Tryptophan W12 is the most distinctive residue at this site on a bacterial peptide-methionine (S)-S-oxide reductase, an enzyme that repairs oxidized methionine. Its broad aromatic ring lies near the target's C10, and we follow a 91-residue minibinder as it is mutated against this surface.

Target sequence: MERIGFGGGCHWCTEAVFQSIKGVVKVEQGWVSSFGDHSSYSEGVIVHFDSEIVSMEKLINIHLNTHSSKSNHRMREKYRSAIYVFDKEQEIRAKDFLIQFGQSCVTEVMAFKAFKPNEQKYLNYYQKHKLSPFSLRHIENKLSKVKDMYPKDVKG

Starting binder: QNYFIALFVTDDSRRVANVSMEDLDDDRTLVDIIIRNLDTGKTYRVEVKVPTEQVPRLIIDIEIDGKKYEIHLYRDEETGELGGDLVLVSQ

Predicted starting complex, target first:
Amino acid sequence: MERIGFGGGCHWCTEAVFQSIKGVVKVEQGWVSSFGDHSSYSEGVIVHFDSEIVSMEKLINIHLNTHSSKSNHRMREKYRSAIYVFDKEQEIRAKDFLIQFGQSCVTEVMAFKAFKPNEQKYLNYYQKHKLSPFSLRHIENKLSKVKDMYPKDVKG
Amino acid sequence: QNYFIALFVTDDSRRVANVSMEDLDDDRTLVDIIIRNLDTGKTYRVEVKVPTEQVPRLIIDIEIDGKKYEIHLYRDEETGELGGDLVLVSQ
Repeated sequence: MERIGFGGGCHWCTEAVFQSIKGVVKVEQGWVSSFGDHSSYSEGVIVHFDSEIVSMEKLINIHLNTHSSKSNHRMREKYRSAIYVFDKEQEIRAKDFLIQFGQSCVTEVMAFKAFKPNEQKYLNYYQKHKLSPFSLRHIENKLSKVKDMYPKDVKG
Repeated sequence: QNYFIALFVTDDSRRVANVSMEDLDDDRTLVDIIIRNLDTGKTYRVEVKVPTEQVPRLIIDIEIDGKKYEIHLYRDEETGELGGDLVLVSQ
């Protein structure tokens, strides 16, 4: 059982994406901080996964393809594009993956510092609100992309 | 400044909402929403203080004509464009 954090998109959407993946056992929705210039809390998730079922690299690839990982858009202060790692091994693996992913990717590997959970009212947004306009317009698009690109890794 | 107008279309009516969000301090933001039913002319208002860290992604409870709804507020994760939806709380 391992953990990894992700930021870069809306945490309602990021939560739903990872909740749809085989081998992901828990997704914590909230805000994540790192060190230095990245010490502010930014929207993110902590993904708990069984590494025998899904690799960290697969989860990173999913994240990079489900948020605007090549854009330094004006909302990046609220939606820092990040992979939050918990140890040196994860740091090395994540950085190596980003090099292979290549090309104008703005996502950075950051050391995990702290996590602030969202209030219960906001957790599991997609599961609670599958038919909301936000879910239909935004979350479903990301889930559809995940299904198309990773059909063997999606639950159900 | 975080002001916007949203059109809420449900099966039974069309409504326009004026939404404003103003930081009171580092921790609290005042959200003021005025909704007008375009078919009846009736208006409804909800004014709440929310944690600033929740802005712009909010769920605000409101009762309209005896039914419970949620107003789901959000900001486009790339453009920052504000949006909102009225969602009937069911079951």

Every structure and outcome here comes from computer prediction, and none is measured. Each design is made from the running best and compared with it. Mutations are always in the binder.

## Design 1: D85M

Binder strand residue D85 touches target P133, hydrogen-bonds to the F134 backbone and forms a salt bridge with R137. What consequence is D85M predicted to have for binding?

Result: Essentially none, and the starting binder stays the running best.

The pose shifts, and methionine rests on target S132. New packing elsewhere, including binder F8 against target P133, may offset the lost polar contacts.

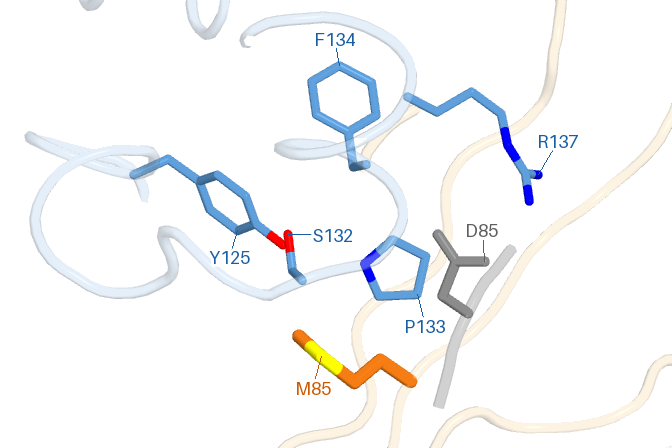
D85M near target S132, P133, F134 and R137, with the old side chain gray, the new one orange and target residues blue. Only one of the repeated predictions is pictured each time, with dashes for its possible hydrogen bonds; only those that persist from model to model count as bonds in the text.

## Design 2: Q54F, I59T, E78D, E81R

Binder Q54 contacts target N118 and Y122, while I59 nestles among target W12, K121, Y122 and Y125. Binder E78 meets target S68 and H73, and E81 has no lasting partner. How would you characterize predicted binding after these mutations?

Result: Greatly impaired, so the design is dropped.

The pose moves. Binder F54 lies against target W31 and E119, D78 keeps only target S68, and T59 loses both target tyrosines. That lost packing is a plausible cause, though no mutation is isolated.

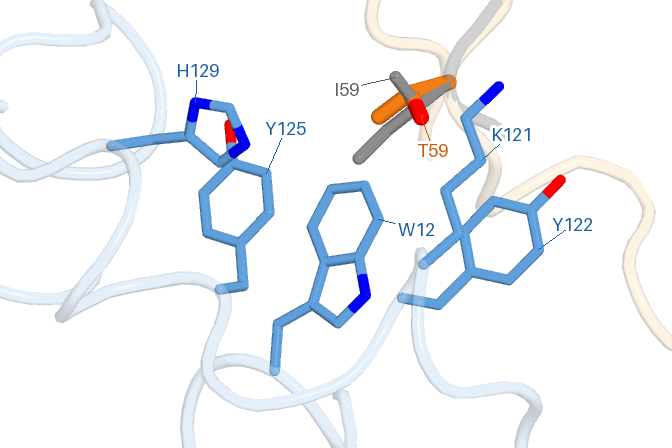
I59T with target W12, K121, Y122 and Y125.

## Design 3: Q54M, E70D, Y74W, E81R

Binder Q54 hydrogen-bonds to target N118, and Y74 to target R137 while also touching F134. Binder E70 grazes target H129, and E81 is free. With these mutations, would modelled binding get stronger?

Result: No, it would weaken sharply, and none is kept.

Binder M54 lies against target W31, E119 and Y122, and W74 still meets target F134. The hydrogen bonds to N118 and R137 vanish, suggesting that greasy contact does not replace them.

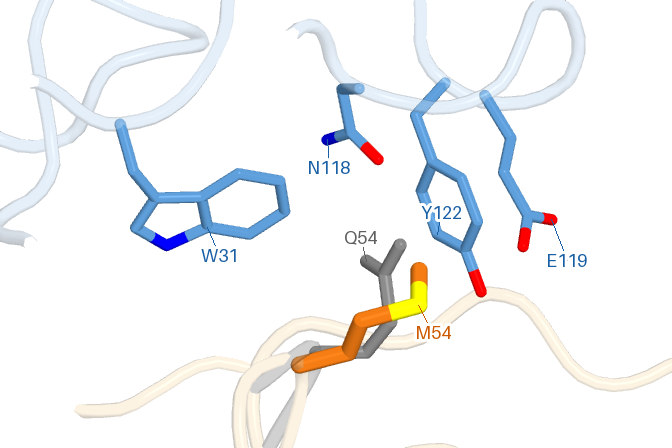
Q54M with target W31, N118, E119 and Y122.

## Design 4: E77Q

Binder loop residue E77 sits against target G9 and Y79, hydrogen-bonds to H73 and the C10 backbone, and pairs with K142. What does E77Q do to predicted binding?

Result: Binding becomes weaker, and E77 stays.

Glutamine keeps the target's G9, Y79 and C10 but loses K142 and H73. Since the shape hardly changes, the missing negative charge is the likely cause.

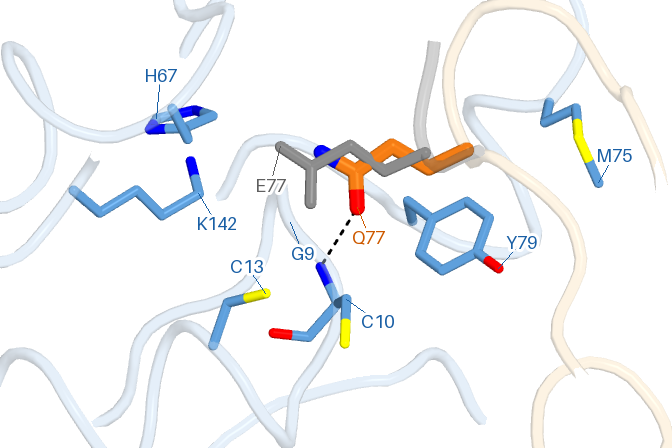
E77Q with target G9, C10, Y79 and K142.

## Design 5: I59S

Binder strand residue I59 fits against target W12, K121, Y122 and Y125, with backbone hydrogen bonds to K121 and Y122. What is the computed binding outcome of I59S?

Result: Severely impaired binding, so I59 stays.

Serine preserves the hydrogen bonds but no longer reaches target W12 or Y125. These rings apparently need a larger hydrophobic side chain between them.

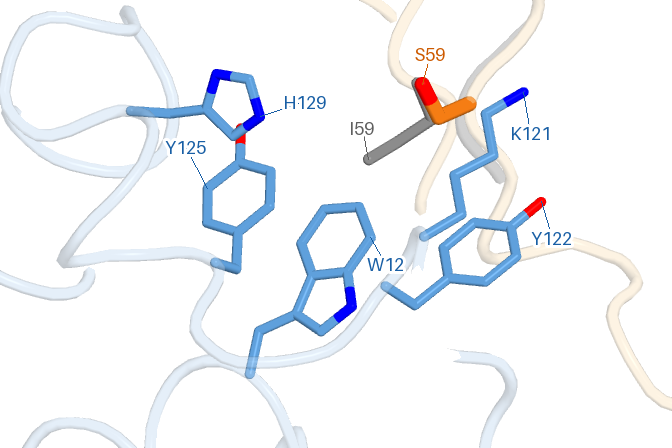
I59S among target W12, K121, Y122 and Y125.

## Design 6: G83E

Binder strand residue G83 has no side chain and no steady partner. If the binder carried G83E, would predicted binding get stronger?

Result: Yes, it would, and this becomes the running best.

Glutamate forms a salt bridge with target R137, taking over from binder D85, and hydrogen-bonds to target H138. Binder F8 also settles against target P133 and R137. An acid probably suits this basic stretch of helix.

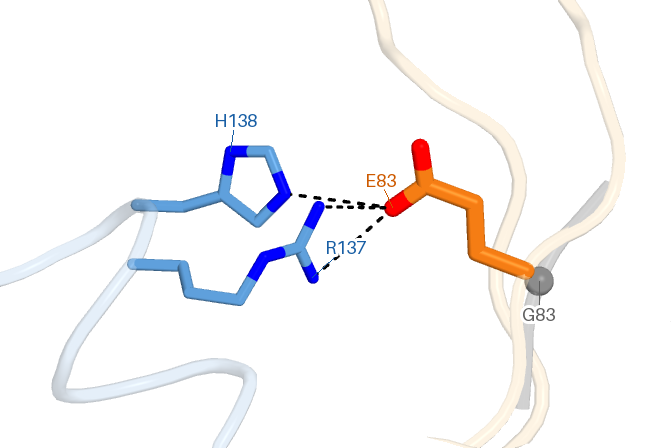
G83E beside target R137 and H138.

## Design 7: E53R, P56Y, L73F, D85V

Binder E53 touches target W31 and pairs with K116, while D85 meets target P133 and the F134 backbone. Binder P56 and L73 only brush the surface. How do these mutations affect modelled binding?

Result: Binding becomes much weaker, and they are discarded.

Binder Y56 gains packing on target M75, K78 and Y79. However, R53 puts a positive charge near target K116, and V85 loses the hydrogen bond to target F134. Either could contribute.

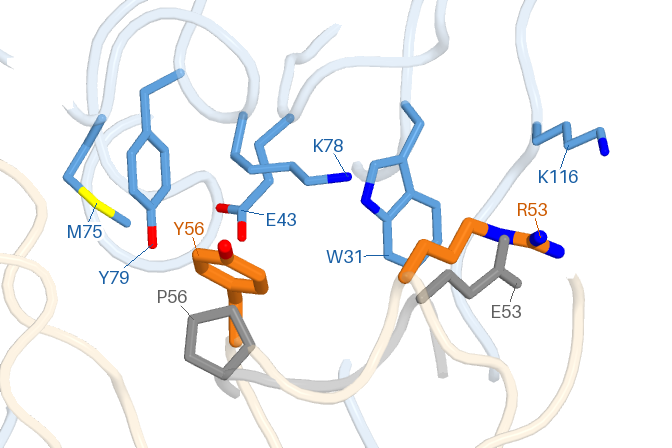
P56Y and E53R with target W31, M75, K78, Y79 and K116.

## Design 8: V55W, I59Q, D85Q, V87G

Binder V55 makes a backbone hydrogen bond to target K78, and I59 sits among the target's aromatic rings. Binder D85 contacts target P133 and F134, with V87 skimming S132 and P133. How would you describe predicted binding here?

Result: Greatly impaired, and the running best stands.

The model cannot place this binder reliably, so its contacts offer no explanation. A polar residue at position 59 is one suspect, given I59S.

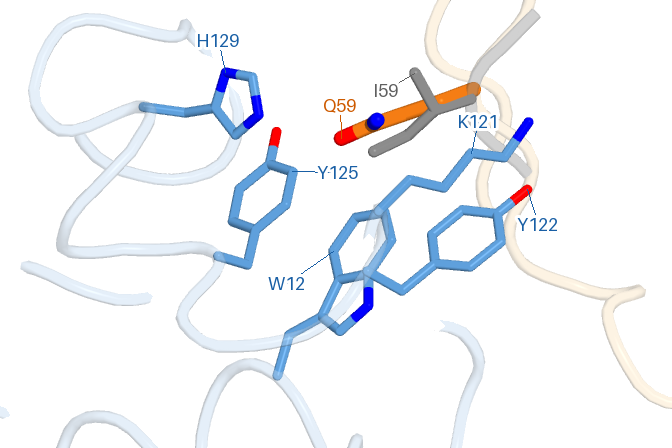
I59Q with target W12, K121, Y122 and Y125.

## Design 9: R57K

Binder loop residue R57 lies on target C10 and W12, pairs with E43 and hydrogen-bonds to Y79. Would R57K strengthen computed binding?

Result: No, binding would stay about the same, and the mutation is not adopted.

Lysine loses target Y79 but adds H11, keeping C10, W12 and the E43 salt bridge. A long, positive side chain seems sufficient.

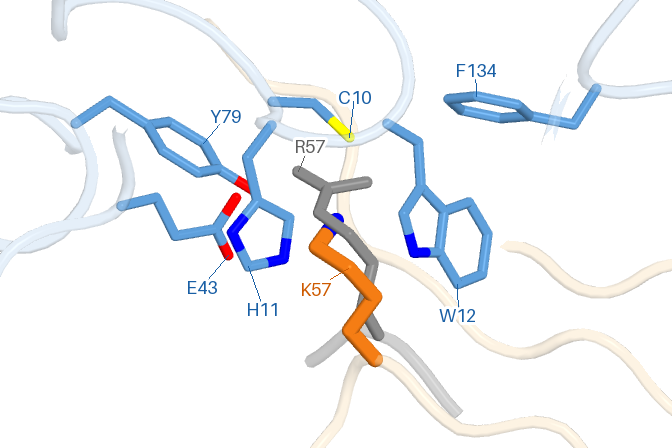
R57K with target C10, H11, W12, E43 and Y79.

## Design 10: P56K

Binder loop residue P56 makes only glancing contact with target E43, K78 and Y79. What consequence does P56K have for predicted binding?

Result: Next to none, and P56 stays.

Lysine rests against target K78, where extra packing and repulsion between like charges may cancel.

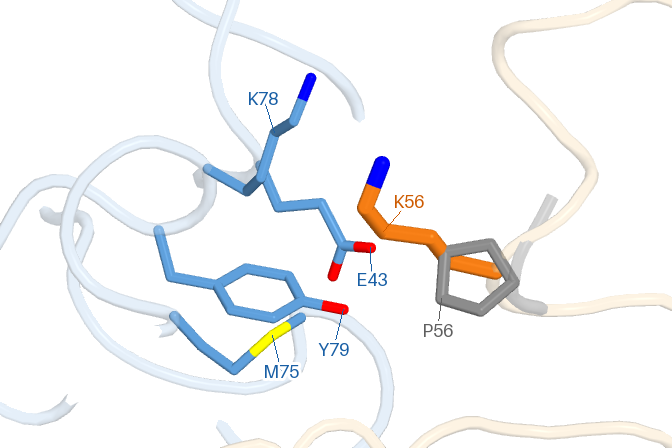
P56K near target E43, K78 and Y79.

## Design 11: E77R

Binder E77 still contacts target G9, C10, H73, Y79 and K142. What is the modelled binding outcome of E77R?

Result: Impaired binding, so E77 is retained.

Arginine hydrogen-bonds to the target's G8 backbone, but loses C10, H73 and K142 and approaches the positive R76. As with glutamine, removing the acid appears costly.

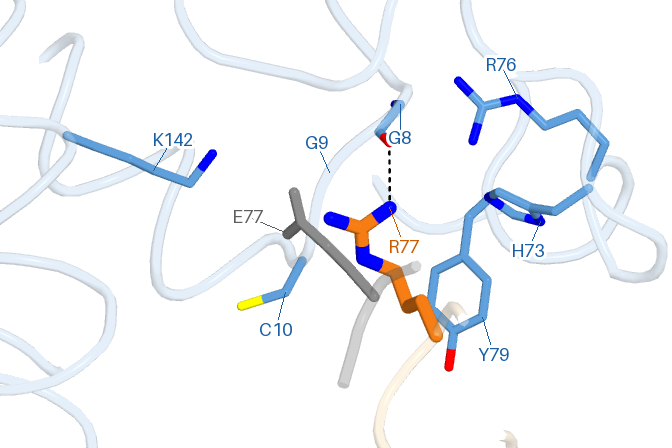
E77R with target G8, C10, R76 and K142.

## Design 12: D85M with E83 present

Binder D85 now touches target P133 and hydrogen-bonds to the F134 backbone. Would D85M make predicted binding stronger in this background?

Result: No, it would weaken instead, and D85 stays.

Methionine lies on target S132 and P133 without that hydrogen bond. Binder E77 also loses its bond to target C10, which survived in design 1. This knock-on effect might explain the differing outcomes.

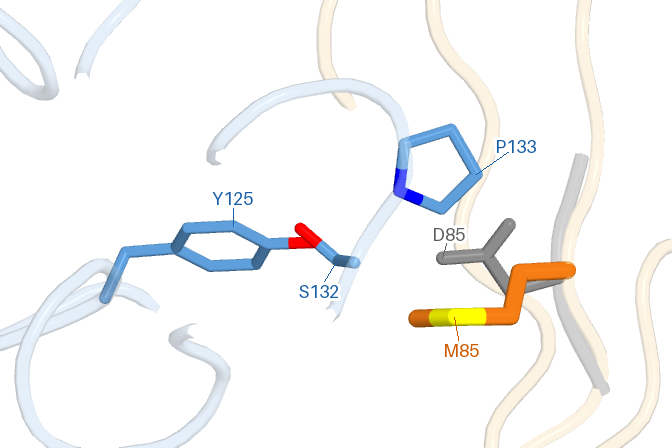
D85M near target Y125, S132 and P133, with the old binder laid onto the new pose.

## Design 13: E53Y, R57K, R75E, E78D

Binder E53 contacts target W31 and K116, and R57 meets target C10, W12, E43 and Y79. Binder R75 grazes target M75 and Y79, while E78 hydrogen-bonds to target S68. What do these mutations do to computed binding?

Result: Binding becomes stronger, and all four enter the running best.

Binder E75 pairs with target K78 and hydrogen-bonds to Y79. Binder Y53 keeps target W31 and hydrogen-bonds to E119, while D78 bonds to target S68 and H73. R57K alone was neutral, so the gain probably involves the other mutations, though their shares are unknown.

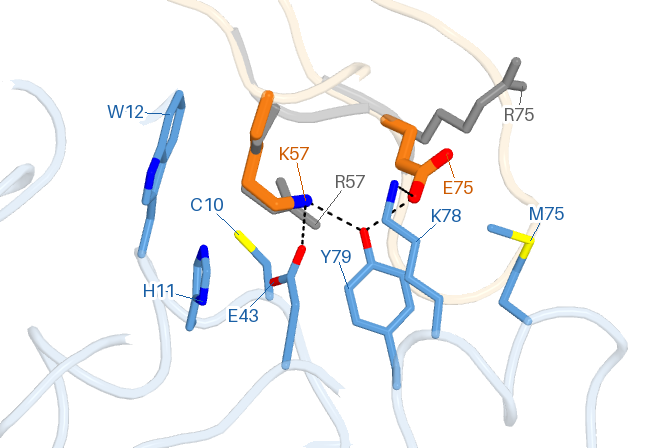
R57K and R75E with target C10, W12, E43, K78 and Y79.

## Design 14: T79I

Binder loop residue T79 hydrogen-bonds through its backbone to target R74. How would you characterize predicted binding with T79I?

Result: Roughly unchanged, and T79 is kept.

Isoleucine makes the same backbone bond, which likely explains why the side chain matters little.

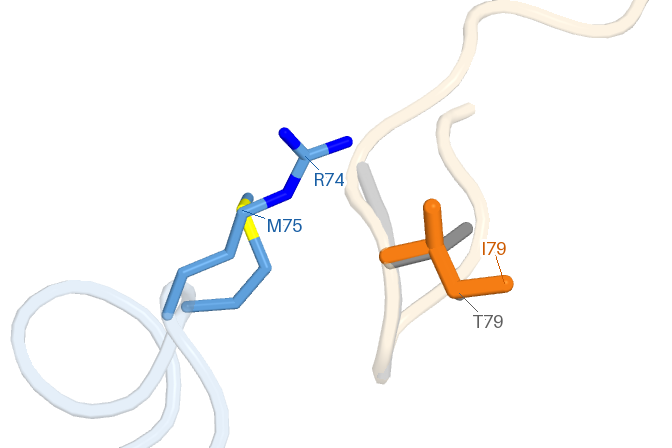
T79I beside target R74 and M75.

## Design 15: Y53L, H72L, E77W, D78A

Binder Y53, H72, E77 and D78 hydrogen-bond to target E119, Y125, the C10 backbone and S68/H73, respectively. E77 also pairs with target K142. Would these mutations strengthen modelled binding?

Result: No, it would weaken greatly, and the running best holds.

All those polar links disappear. Binder L53, L72 and W77 still pack against target aromatics, while A78 has no steady partner. Packing alone seems a poor substitute, though the blame cannot be divided.

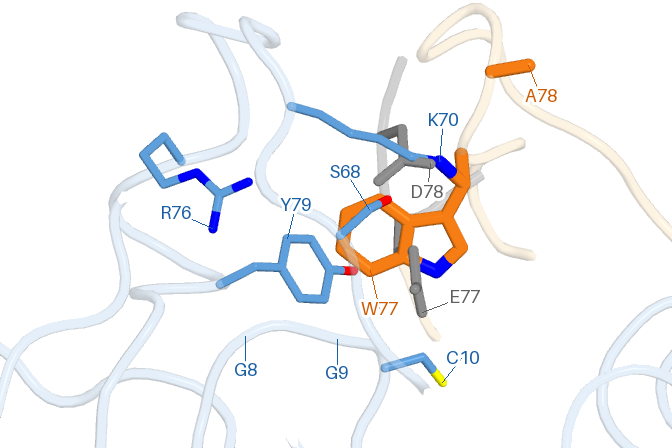
E77W and D78A with target G9, C10, S68 and Y79.

## What this target wants

The overall best is design 13, carrying E53Y, R57K, R75E, E78D and G83E. Its interface is modelled confidently, and it is predicted to bind far better than the starting binder.

Final binder: QNYFIALFVTDDSRRVANVSMEDLDDDRTLVDIIIRNLDTGKTYRVEVKVPTYQVPKLIIDIEIDGKKYEIHLYEDEDTGELEGDLVLVSQ

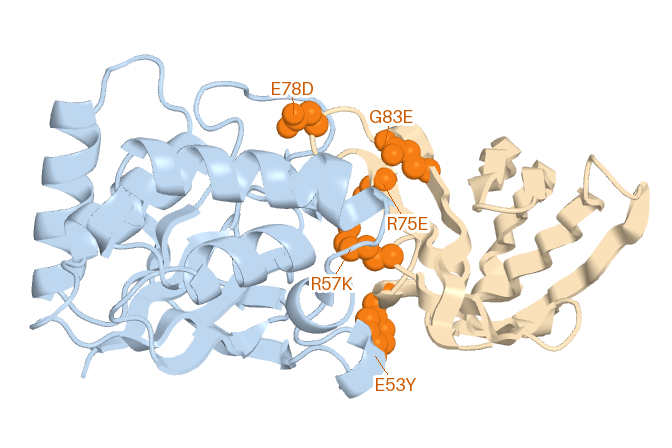
The final complex, with the target pale blue, the binder pale orange and side chains that differ from the start as orange spheres.

The predictions favor a sizeable hydrophobic residue at binder position 59, reaching target W12 and Y125, and a long positive one at 57, facing target E43. They favor acids at 77 and 83, opposite target K142 and R137, and at 85 once E83 is present.

Evidence from combined mutations is less direct, but supports an acid at 75 facing target K78 and hydrogen-bonding side chains at 53, 54, 72, 74 and 78. Positions 56 and 79 each tolerate the substitution tried alone.

The predictions argue against putting a small or polar residue at 59, neutralizing or reversing the charge at 77, and trading several polar contacts for hydrophobic bulk.